Q: The target is a serine protease from Glycomyces: MRKLAAAALGAAALAAMTPAPAHAEPIPVDPGIGSGVGAGFLYLEVDREQGATERAVLACPSGQGHARGEEACIQLTAVDGEIGALEAADGMCTKEHDPVTLKGFGIWEGRFVYYEGDFGNHCEGTLATGGTLFDIAAD

The starting minibinder is: GKKKKKKKKSKEWKKIKKELKKRKKYILKLLKKNGASPEFREDFEPFLDRIIERFIEDDDPEEALEIMQQLAKFLKEQLKNR

Predicted starting complex, target first:
């Protein structure tokens, strides 16, 4: 009976930051950053195949940097900062082909986290990742 | 989409890149003075470099300065709450 162990792979990768694999963190923890309350700082991108890249940051738990930041922080805390483990939100999107790549990386409770996902359009990617975190595009 | 500016930008970009690197050094020094581990600081520097490079390459250097400010504020708050 296997639990959800696989969800952590992407978060530990840090690949965007270092050439090192997911095992770049031999340190047990740095308790000086983020002990205890779902503290994190994330850099987020909506990278459009045809269009401008949209960016935001999110500081948790305050929500600063992001228009829906407090809601996003609550969602991330429930999954210990693992963006890929966010539960898909209900909603309807068109089937319009407007490809995007959603990227997120930063720190969560002293760990580096990383996420990258490709979607047929922004709406689909936003719903697939909880409906809030990547709701940052101006268009 | 945001349009690229003209060549005059290359001089402004050099100035902003220097400012971003100074802000990076400030953040790393802040971490050291407040007791962040050497391991965390070593892992944190490439993260800062990645942010700086992404915004410079995408022609949003002013946003990068703002993000570095927000990051510094976040770090100060976390270091106080240890």
């Amino acid at each position: 009976m296997r639990k959800l162990a696989a969800a952590a792979l992407g978060a530990a990768a840090l690949a965007a930051m270092t050439p090192a694999p997911a095992h770049a963190e031999p340190i047990p923890v740095d308790p000086g950053i983020g002990s205890g309350v779902g503290a994190g700082f994330l850099y987020l991108e909506v990278d459009r195949e045809q269009g401008a890249t949209e960016r935001a940051v999110l500081a948790c738990p305050s929500g600063q940097g992001h228009a829906r930041g407090e809601e996003a922080c609550i969602q991330l805390t429930a999954v210990d900062g693992e963006i890929g483990a966010l539960e898909a939100a209900d909603g309807m999107c068109t089937k319009e082909h407007d490809p995007v790549t959603l990227k997120g990386f930063g720190i969560w409770e002293g760990r580096f986290v990383y996420y990258e996902g490709d979607f047929g359009n922004h709406c689909e990617g936003t719903l697939a990742t909880g409906g809030t975190l990547f709701d940052i595009a101006a268009d | 989409g945001k349009k690229k500016k003209k060549k005059k930008k290359s001089k402004e970009w050099k100035k902003i890149k220097k400012e971003l690197k100074k802000r990076k050094k400030y953040i790393l020094k802040l971490l050291k003075k407040n007791g962040a581990s050497p391991e965390f600081r070593e892992d944190f520097e490439p993260f800062l470099d990645r942010i700086i490079e992404r915004f410079i390459e995408d022609d949003d250097p002013e946003e990068a300065l703002e993000i570095m400010q927000q990051l510094a504020k976040f770090l100060k708050e976390q270091l106080k709450n240890r």

A: All structures and binding effects here come from computation rather than measurement.

Q: The binder's Asp43, in helix 2, rests against the target's Phe112. Does D43E give the target a stronger partner?

A: Yes, a stronger one is predicted, and this mutant becomes the template, the design that further mutations build on. Glu43 still meets Phe112. Its extra methylene may fit the ring better at the same charge, though no new contact explains the gain.

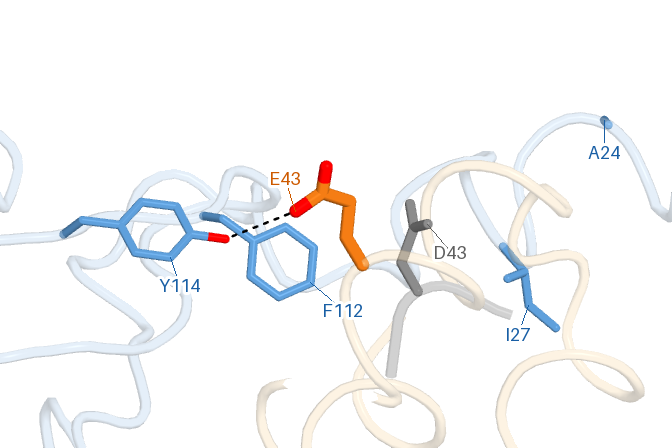
D43E near the target's Ile27 and Phe112, with the old side chain gray, the new one orange and target residues blue. Dashes in these pictures mark polar contacts in a single prediction; some don't hold up in repeat predictions, and the text doesn't count them.

Q: Phe74, in the binder's helix 3, covers the target's Ile33, Ala39, Gly40 and Phe41. How does binding shift, if at all, with F74V?

A: Predicted binding shifts downward, and no reliable pose emerges. Glycine and alanine leave room for a broad ring to lie close, and valine probably cannot fill that space.

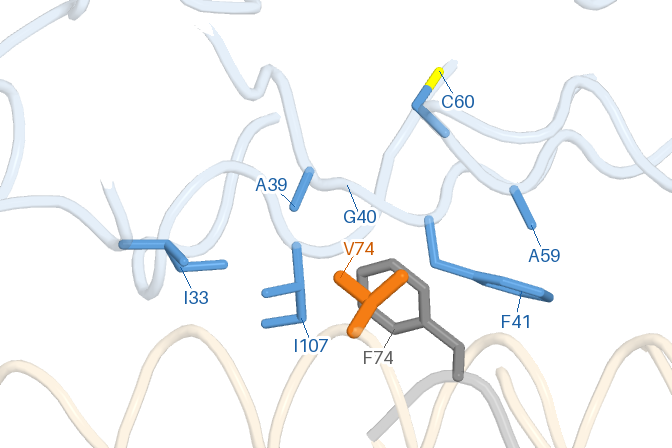
F74V beside the target's Ile33, Gly40 and Phe41.

Q: The binder's Asp58 forms a salt bridge with the target's Arg55, and its Arg82 touches the target's Gly32. What happens with D58E+R82S?

A: Computed binding decreases. Glu58 still touches Arg55 but loses the salt bridge, while Ser82 only grazes Gly32. The longer acid may overshoot its partner, but either mutation could be responsible.

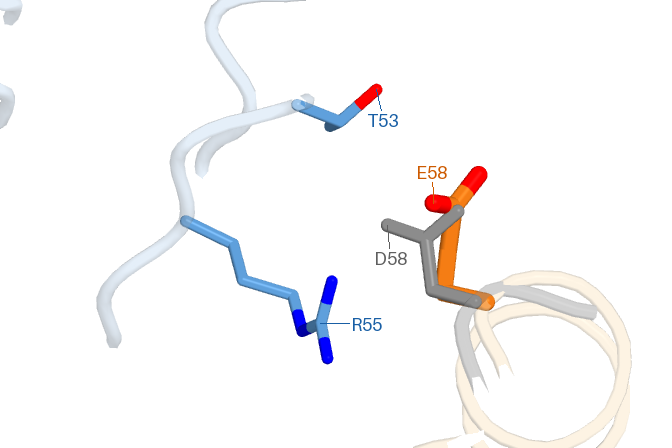
D58E with the target's Thr53 and Arg55.

Q: The binder's Ile51 and Leu71 lie against the target's Tyr43 and Phe41, respectively. Does I51F+L71R reduce the binder's hold?

A: Yes, the predicted hold is greatly reduced, with no dependable placement. Arginine would bring charge into a hydrophobic contact, and phenylalanine might crowd Tyr43. Their effects cannot be separated.

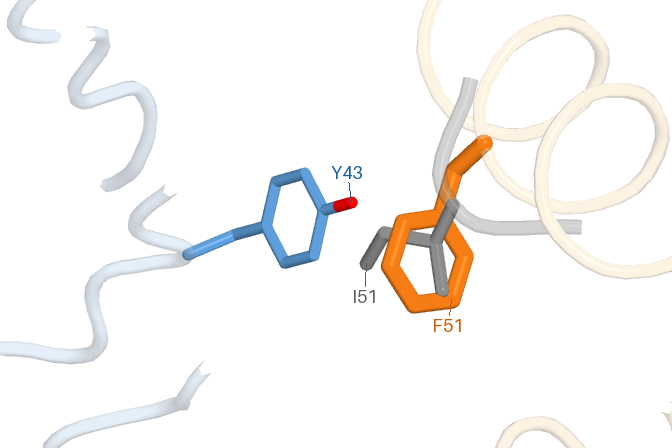
I51F overlaid beside the target's Tyr43.

Q: The binder's Leu79 brushes the target's Pro31, and its Arg82 meets Gly32. Is binding preserved, improved or reduced following L79W+R82K?

A: Reduced, in the prediction. Trp79 hydrogen-bonds to the Gly32 backbone and leans on Ile33, and the binder's Glu43 reaches Ile27, while Lys82 only skims Pro31 and Gly34. Losing the arginine contact may outweigh those gains, but added contacts evidently do not guarantee a better design.

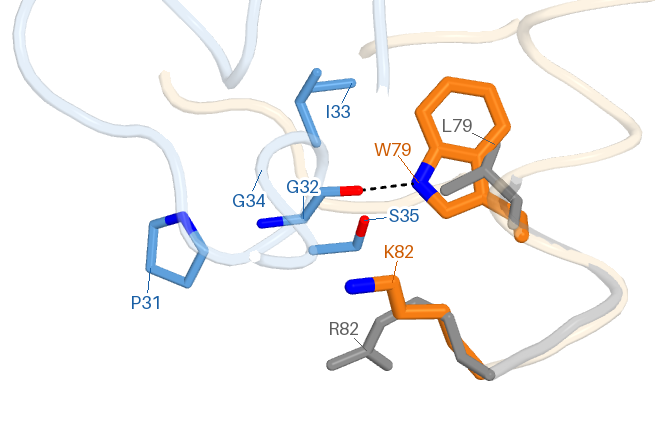
L79W+R82K along the target's loop from Pro31 to Ser35.

Q: The binder's Phe40 touches the target's Asp30, Pro31 and Phe112, and its Gln70 touches Phe41. Does F40H+Q70N make a stronger partner?

A: No, a weaker one is expected. Asn70 stays on Phe41, but His40 has no lasting contact, the binder moves, and its Asp58 leaves the target's Arg55. A smaller, more polar ring at 40 is the likelier cause, though it is not isolated.

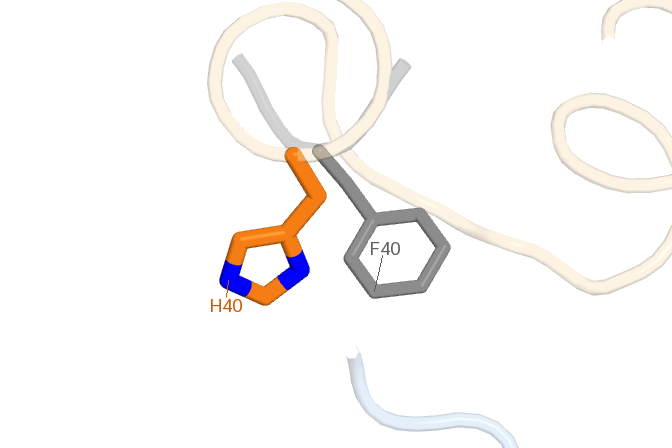
F40H, with no target residue close enough to be drawn.

Q: The binder's Asn34 has no regular target contact, while its Phe74 covers the patch around the target's Gly40. How does binding shift with N34M+F74L?

A: Downward, by prediction, with no trustworthy pose. Met34 may contribute, but the resemblance to F74V suggests that aliphatic side chains cannot replace the flat ring.

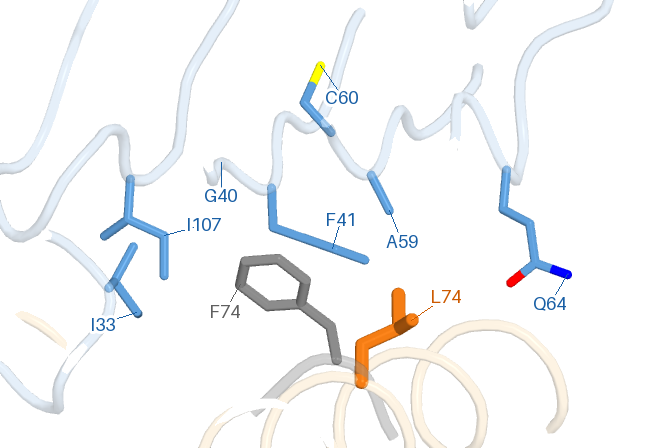
F74L overlaid near the target's Ile33, Gly40 and Phe41.

Q: The binder's Glu43 meets the target's Phe112, and its Leu71 meets Phe41. What happens if E43R+L71K is introduced?

A: Computed binding decreases sharply, and the binder finds no convincing position. Both mutants with a positive charge at 71 fare badly, suggesting that Phe41 wants a nonpolar neighbor there. Each carries another mutation, however, and the charge reversal at 43 may also hurt.

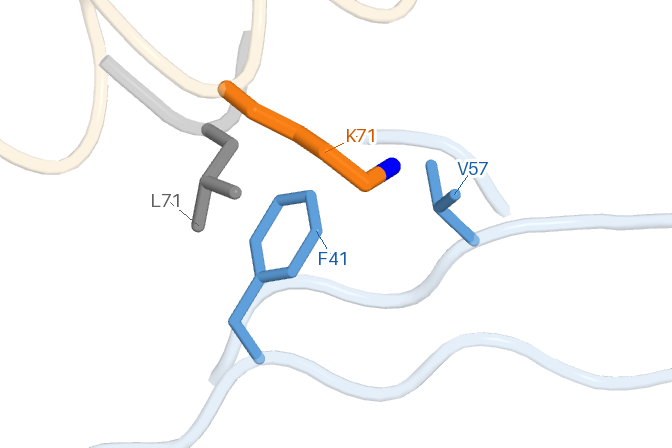
L71K overlaid beside the target's Phe41 and Val57.

Q: In the template, the binder's Arg50 makes no consistent target contact. Does R50H reduce the hold?

A: No, the modelled hold is essentially unaffected. His50 reaches the target's Phe105, but the binder shifts, losing its Glu43 contact with Phe112 and its Asp58 contact with Arg55. Its Arg54 also nears the like-charged Arg55. Gains and losses seem to cancel, and the template stays.

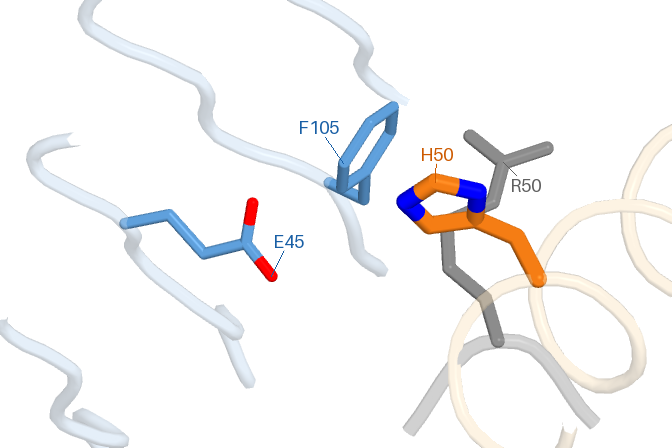
R50H with the target's Glu45 and Phe105.

Q: The binder's loop residue Ser37 grazes the target's Val29 and Asp30, and its Ile67 sits on Val57. Is binding preserved, improved or reduced following S37M+I67V?

A: Improved, as computed, so this is the new template. Met37 lies against Asp30 and makes a backbone hydrogen bond to it, the binder's Arg82 gains a salt bridge with Asp30, and Val67 keeps Val57. Better engagement of the target's loop may explain it, but neither mutation can be credited alone.

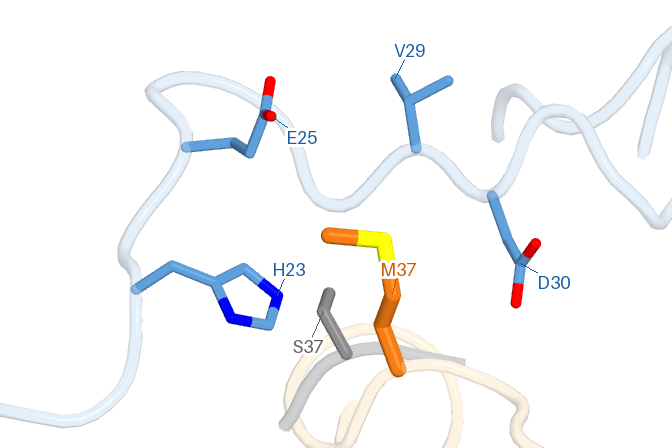
S37M near the target's Val29 and Asp30.

Q: Leu31, in the binder's helix 1, lightly touches the target's Ile33. Does L31I make a stronger partner?

A: No, a roughly equivalent one is predicted, and the template stays. Ile31 is just as marginal. The binder's Phe47 gains Ile107 and Leu75 gains Ile33, while Met37, Phe40 and Ile51 each lose some contact. This edge seems to tolerate a side chain of the same size.

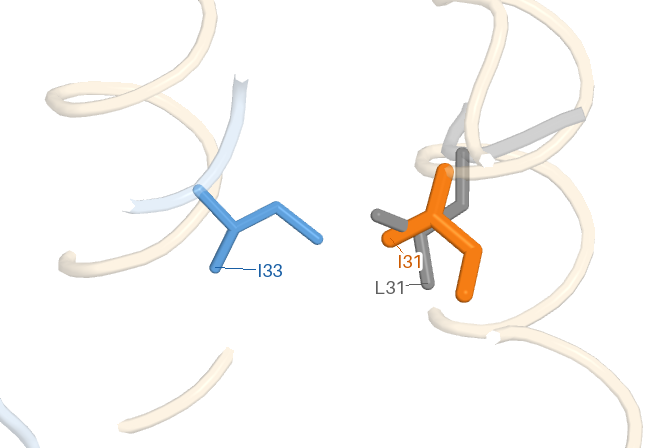
L31I beside the target's Ile33.

Q: The binder's Glu39 skims the target's Pro28, and its Arg82 pairs with Asp30 and touches Gly32. How does binding shift with E39K+R82Y?

A: Far downward in the prediction, leaving no reliable pose. Tyrosine cannot keep the salt bridge, which plausibly matters, though reversing the charge at 39 could be costly too.

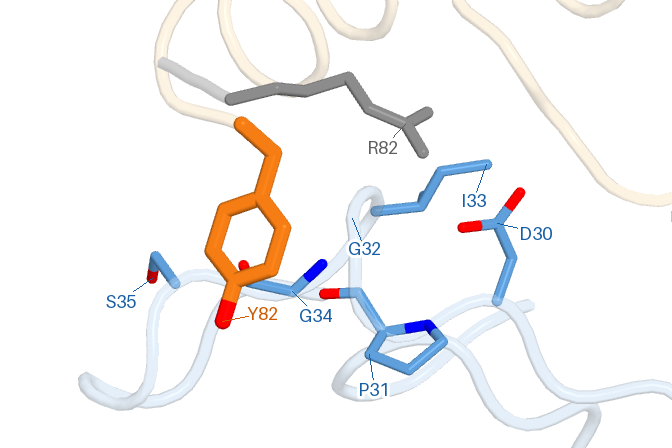
R82Y overlaid on the target's loop from Asp30 to Ser35.

Q: The binder's Phe40 now sits among the target's Asp30, Ile33, Ile107 and Phe112. What happens with F40L?

A: Predicted binding drops steeply, with no credible placement. Leucine is hydrophobic too, so the ring's size and shape probably matter for spanning the target's loop and strands. That also fits the result with histidine.

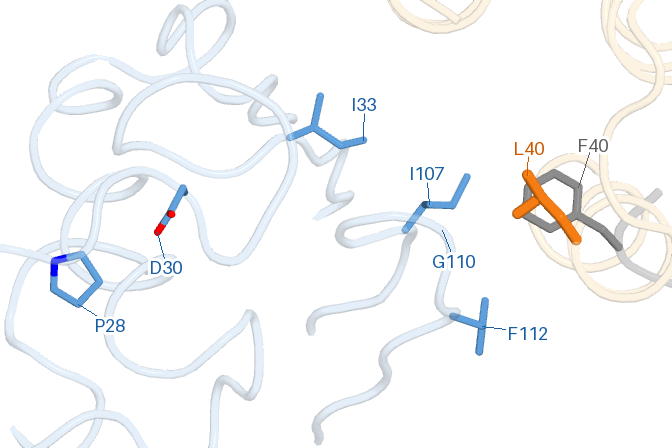
F40L among the target's Asp30, Ile33, Ile107 and Phe112.

Q: The binder's Pro46 has no persistent target contact, and its Gln70 touches the target's Phe41. Does P46K+Q70D reduce the hold?

A: No, the predicted hold becomes firmer, and this mutant takes over as the template. Lys46 stays off the target and Asp70 keeps Phe41. The binder's Phe40 gains Pro28 and Val29 and its Leu75 gains Ile33, although Met37 lets go of Asp30. Removing a proline may steady helix 2, but the credit could also belong to Asp70.

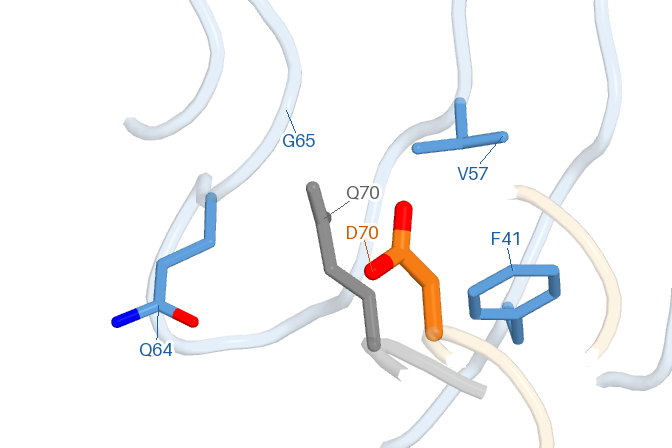
Q70D near the target's Phe41 and Val57.

Q: The binder's loop residue Ala36 brushes the target's Asp30, and its Ile51 rests on Tyr43. Is binding preserved, improved or reduced following A36L+I51L?

A: Greatly reduced, as modelled. Leu51 keeps Tyr43, but Leu36 finds no stable contact and the binder shifts. Its Phe40 loses Pro28, its Gln78 loses Ile33, and its Arg54 loses a salt bridge with Asp47. Either mutation might disturb the seating.

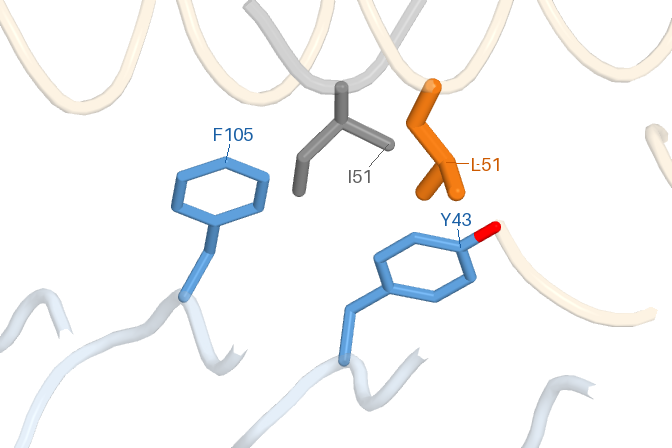
I51L with the target's Tyr43 and Phe105.

Q: The binder's Phe44 lies against the target's Ile107 and Phe112. Does F44V make a stronger partner?

A: No, a much weaker one is expected. Val44 keeps only Ile107 and the pose changes. The binder's Phe47 gains the target's Tyr43, but its Phe40, Glu43 and Leu75 all lose contacts. Valine probably leaves a gap in the hydrophobic center.

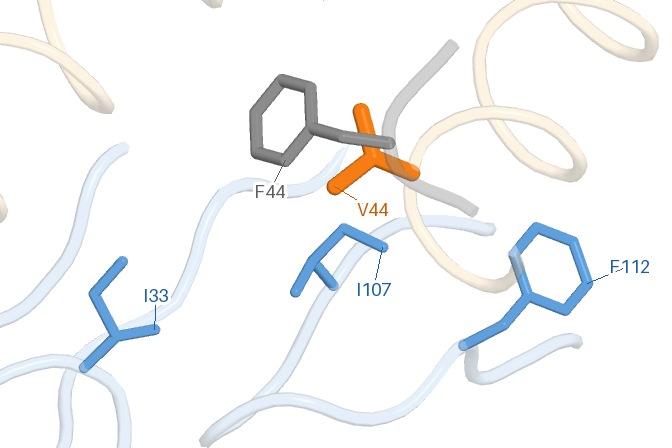
F44V near the target's Ile107 and Phe112.

Q: The binder's Leu31 and Glu39 just reach the target's Ile33 and Pro28, respectively. How does binding shift with L31F+E39G?

A: Computed binding shifts far downward. Phe31 presses more fully on Ile33, but Gly39 has no steady contact, and the binder's Phe40 loses Ile107. Glycine may loosen helix 2, or the added ring may displace Phe40.

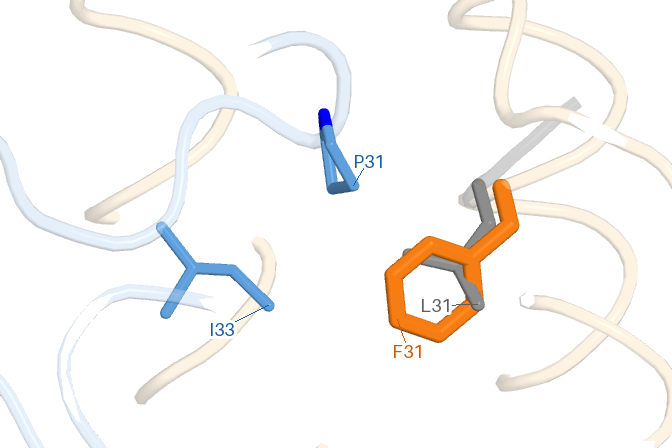
L31F beside the target's Pro31 and Ile33.

Q: The binder's Ala36 sits at the edge of the target's Asp30. What happens with A36L alone?

A: Predicted binding decreases sharply, with no dependable pose. The loop seems to have little room for bulk here, and this mutation could by itself account for the loss with A36L+I51L.

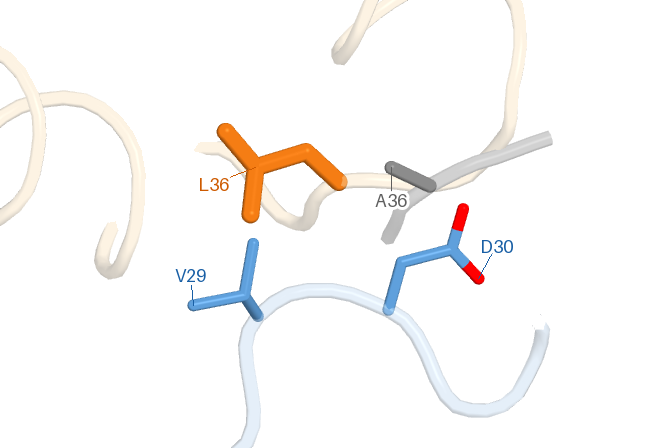
A36L near the target's Val29 and Asp30.

Q: Beside Ala36 and its light touch on the target's Asp30, the binder's Met37 has no lasting contact in the template. Does A36L+M37S reduce the hold?

A: Yes, the predicted hold is reduced, though less severely than with A36L alone. Leu36 now lies against Asp30 and Ile33, and Ser37 grazes Asp30. A smaller neighbor may let the loop partly accommodate leucine.

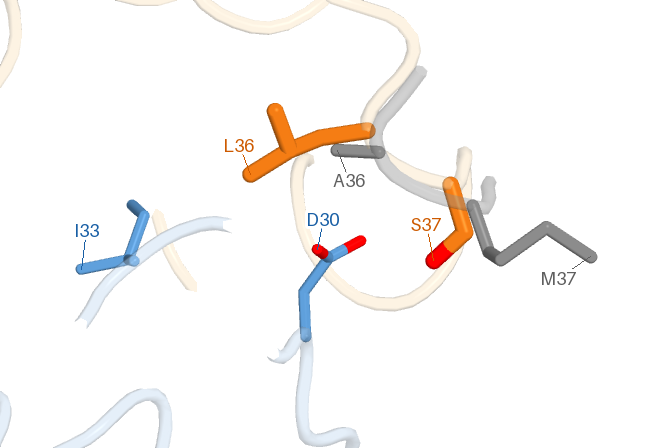
A36L+M37S with the target's Asp30 and Ile33.

Q: Which design comes out best overall?

A: The template carrying S37M+D43E+P46K+I67V+Q70D. It has a confidently modelled interface and is predicted to bind far better than the start: GKKKKKKKKSKEWKKIKKELKKRKKYILKLLKKNGAMPEFREEFEKFLDRIIERFIEDDDPEEALEVMQDLAKFLKEQLKNR

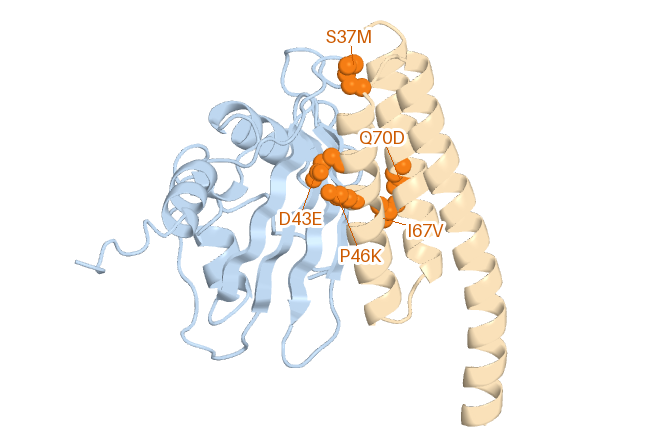
The final complex, with the target pale blue, the binder pale orange and side chains that differ from the start as orange spheres.

Q: What does this target want from a binder?

A: The predictions favor an aromatic face on helices 2 and 3. The binder's Phe40 spans the target's Pro28 loop, Ile107 and Phe112, its Phe44 meets Ile107 and Phe112, and its Phe74 covers Ala39, Gly40 and Phe41. Shrinking any of these rings lowers predicted binding. The binder's Phe47, Ile51 and Phe55 extend the face across the target's Phe105 and Tyr43, while Val67, Leu71 and Leu75 supply nonpolar contacts with Val57, Phe41 and Ile33.

At the rim, the best design pairs its Arg54 with the target's Glu45 and Asp47, and its Asp58 and Glu63 with Arg55. On the binder, glutamate is favored over aspartate at 43, and a small residue at 36. Met37 with Val67, and Lys46 with Asp70, are supported only as pairs.

The predictions argue against bulk at 36 and, less certainly because other mutations came along, against positive charge at 71 or replacing Glu39, Ile51 or Arg82. A new contact at the edge seems worth little if it unseats the aromatic center.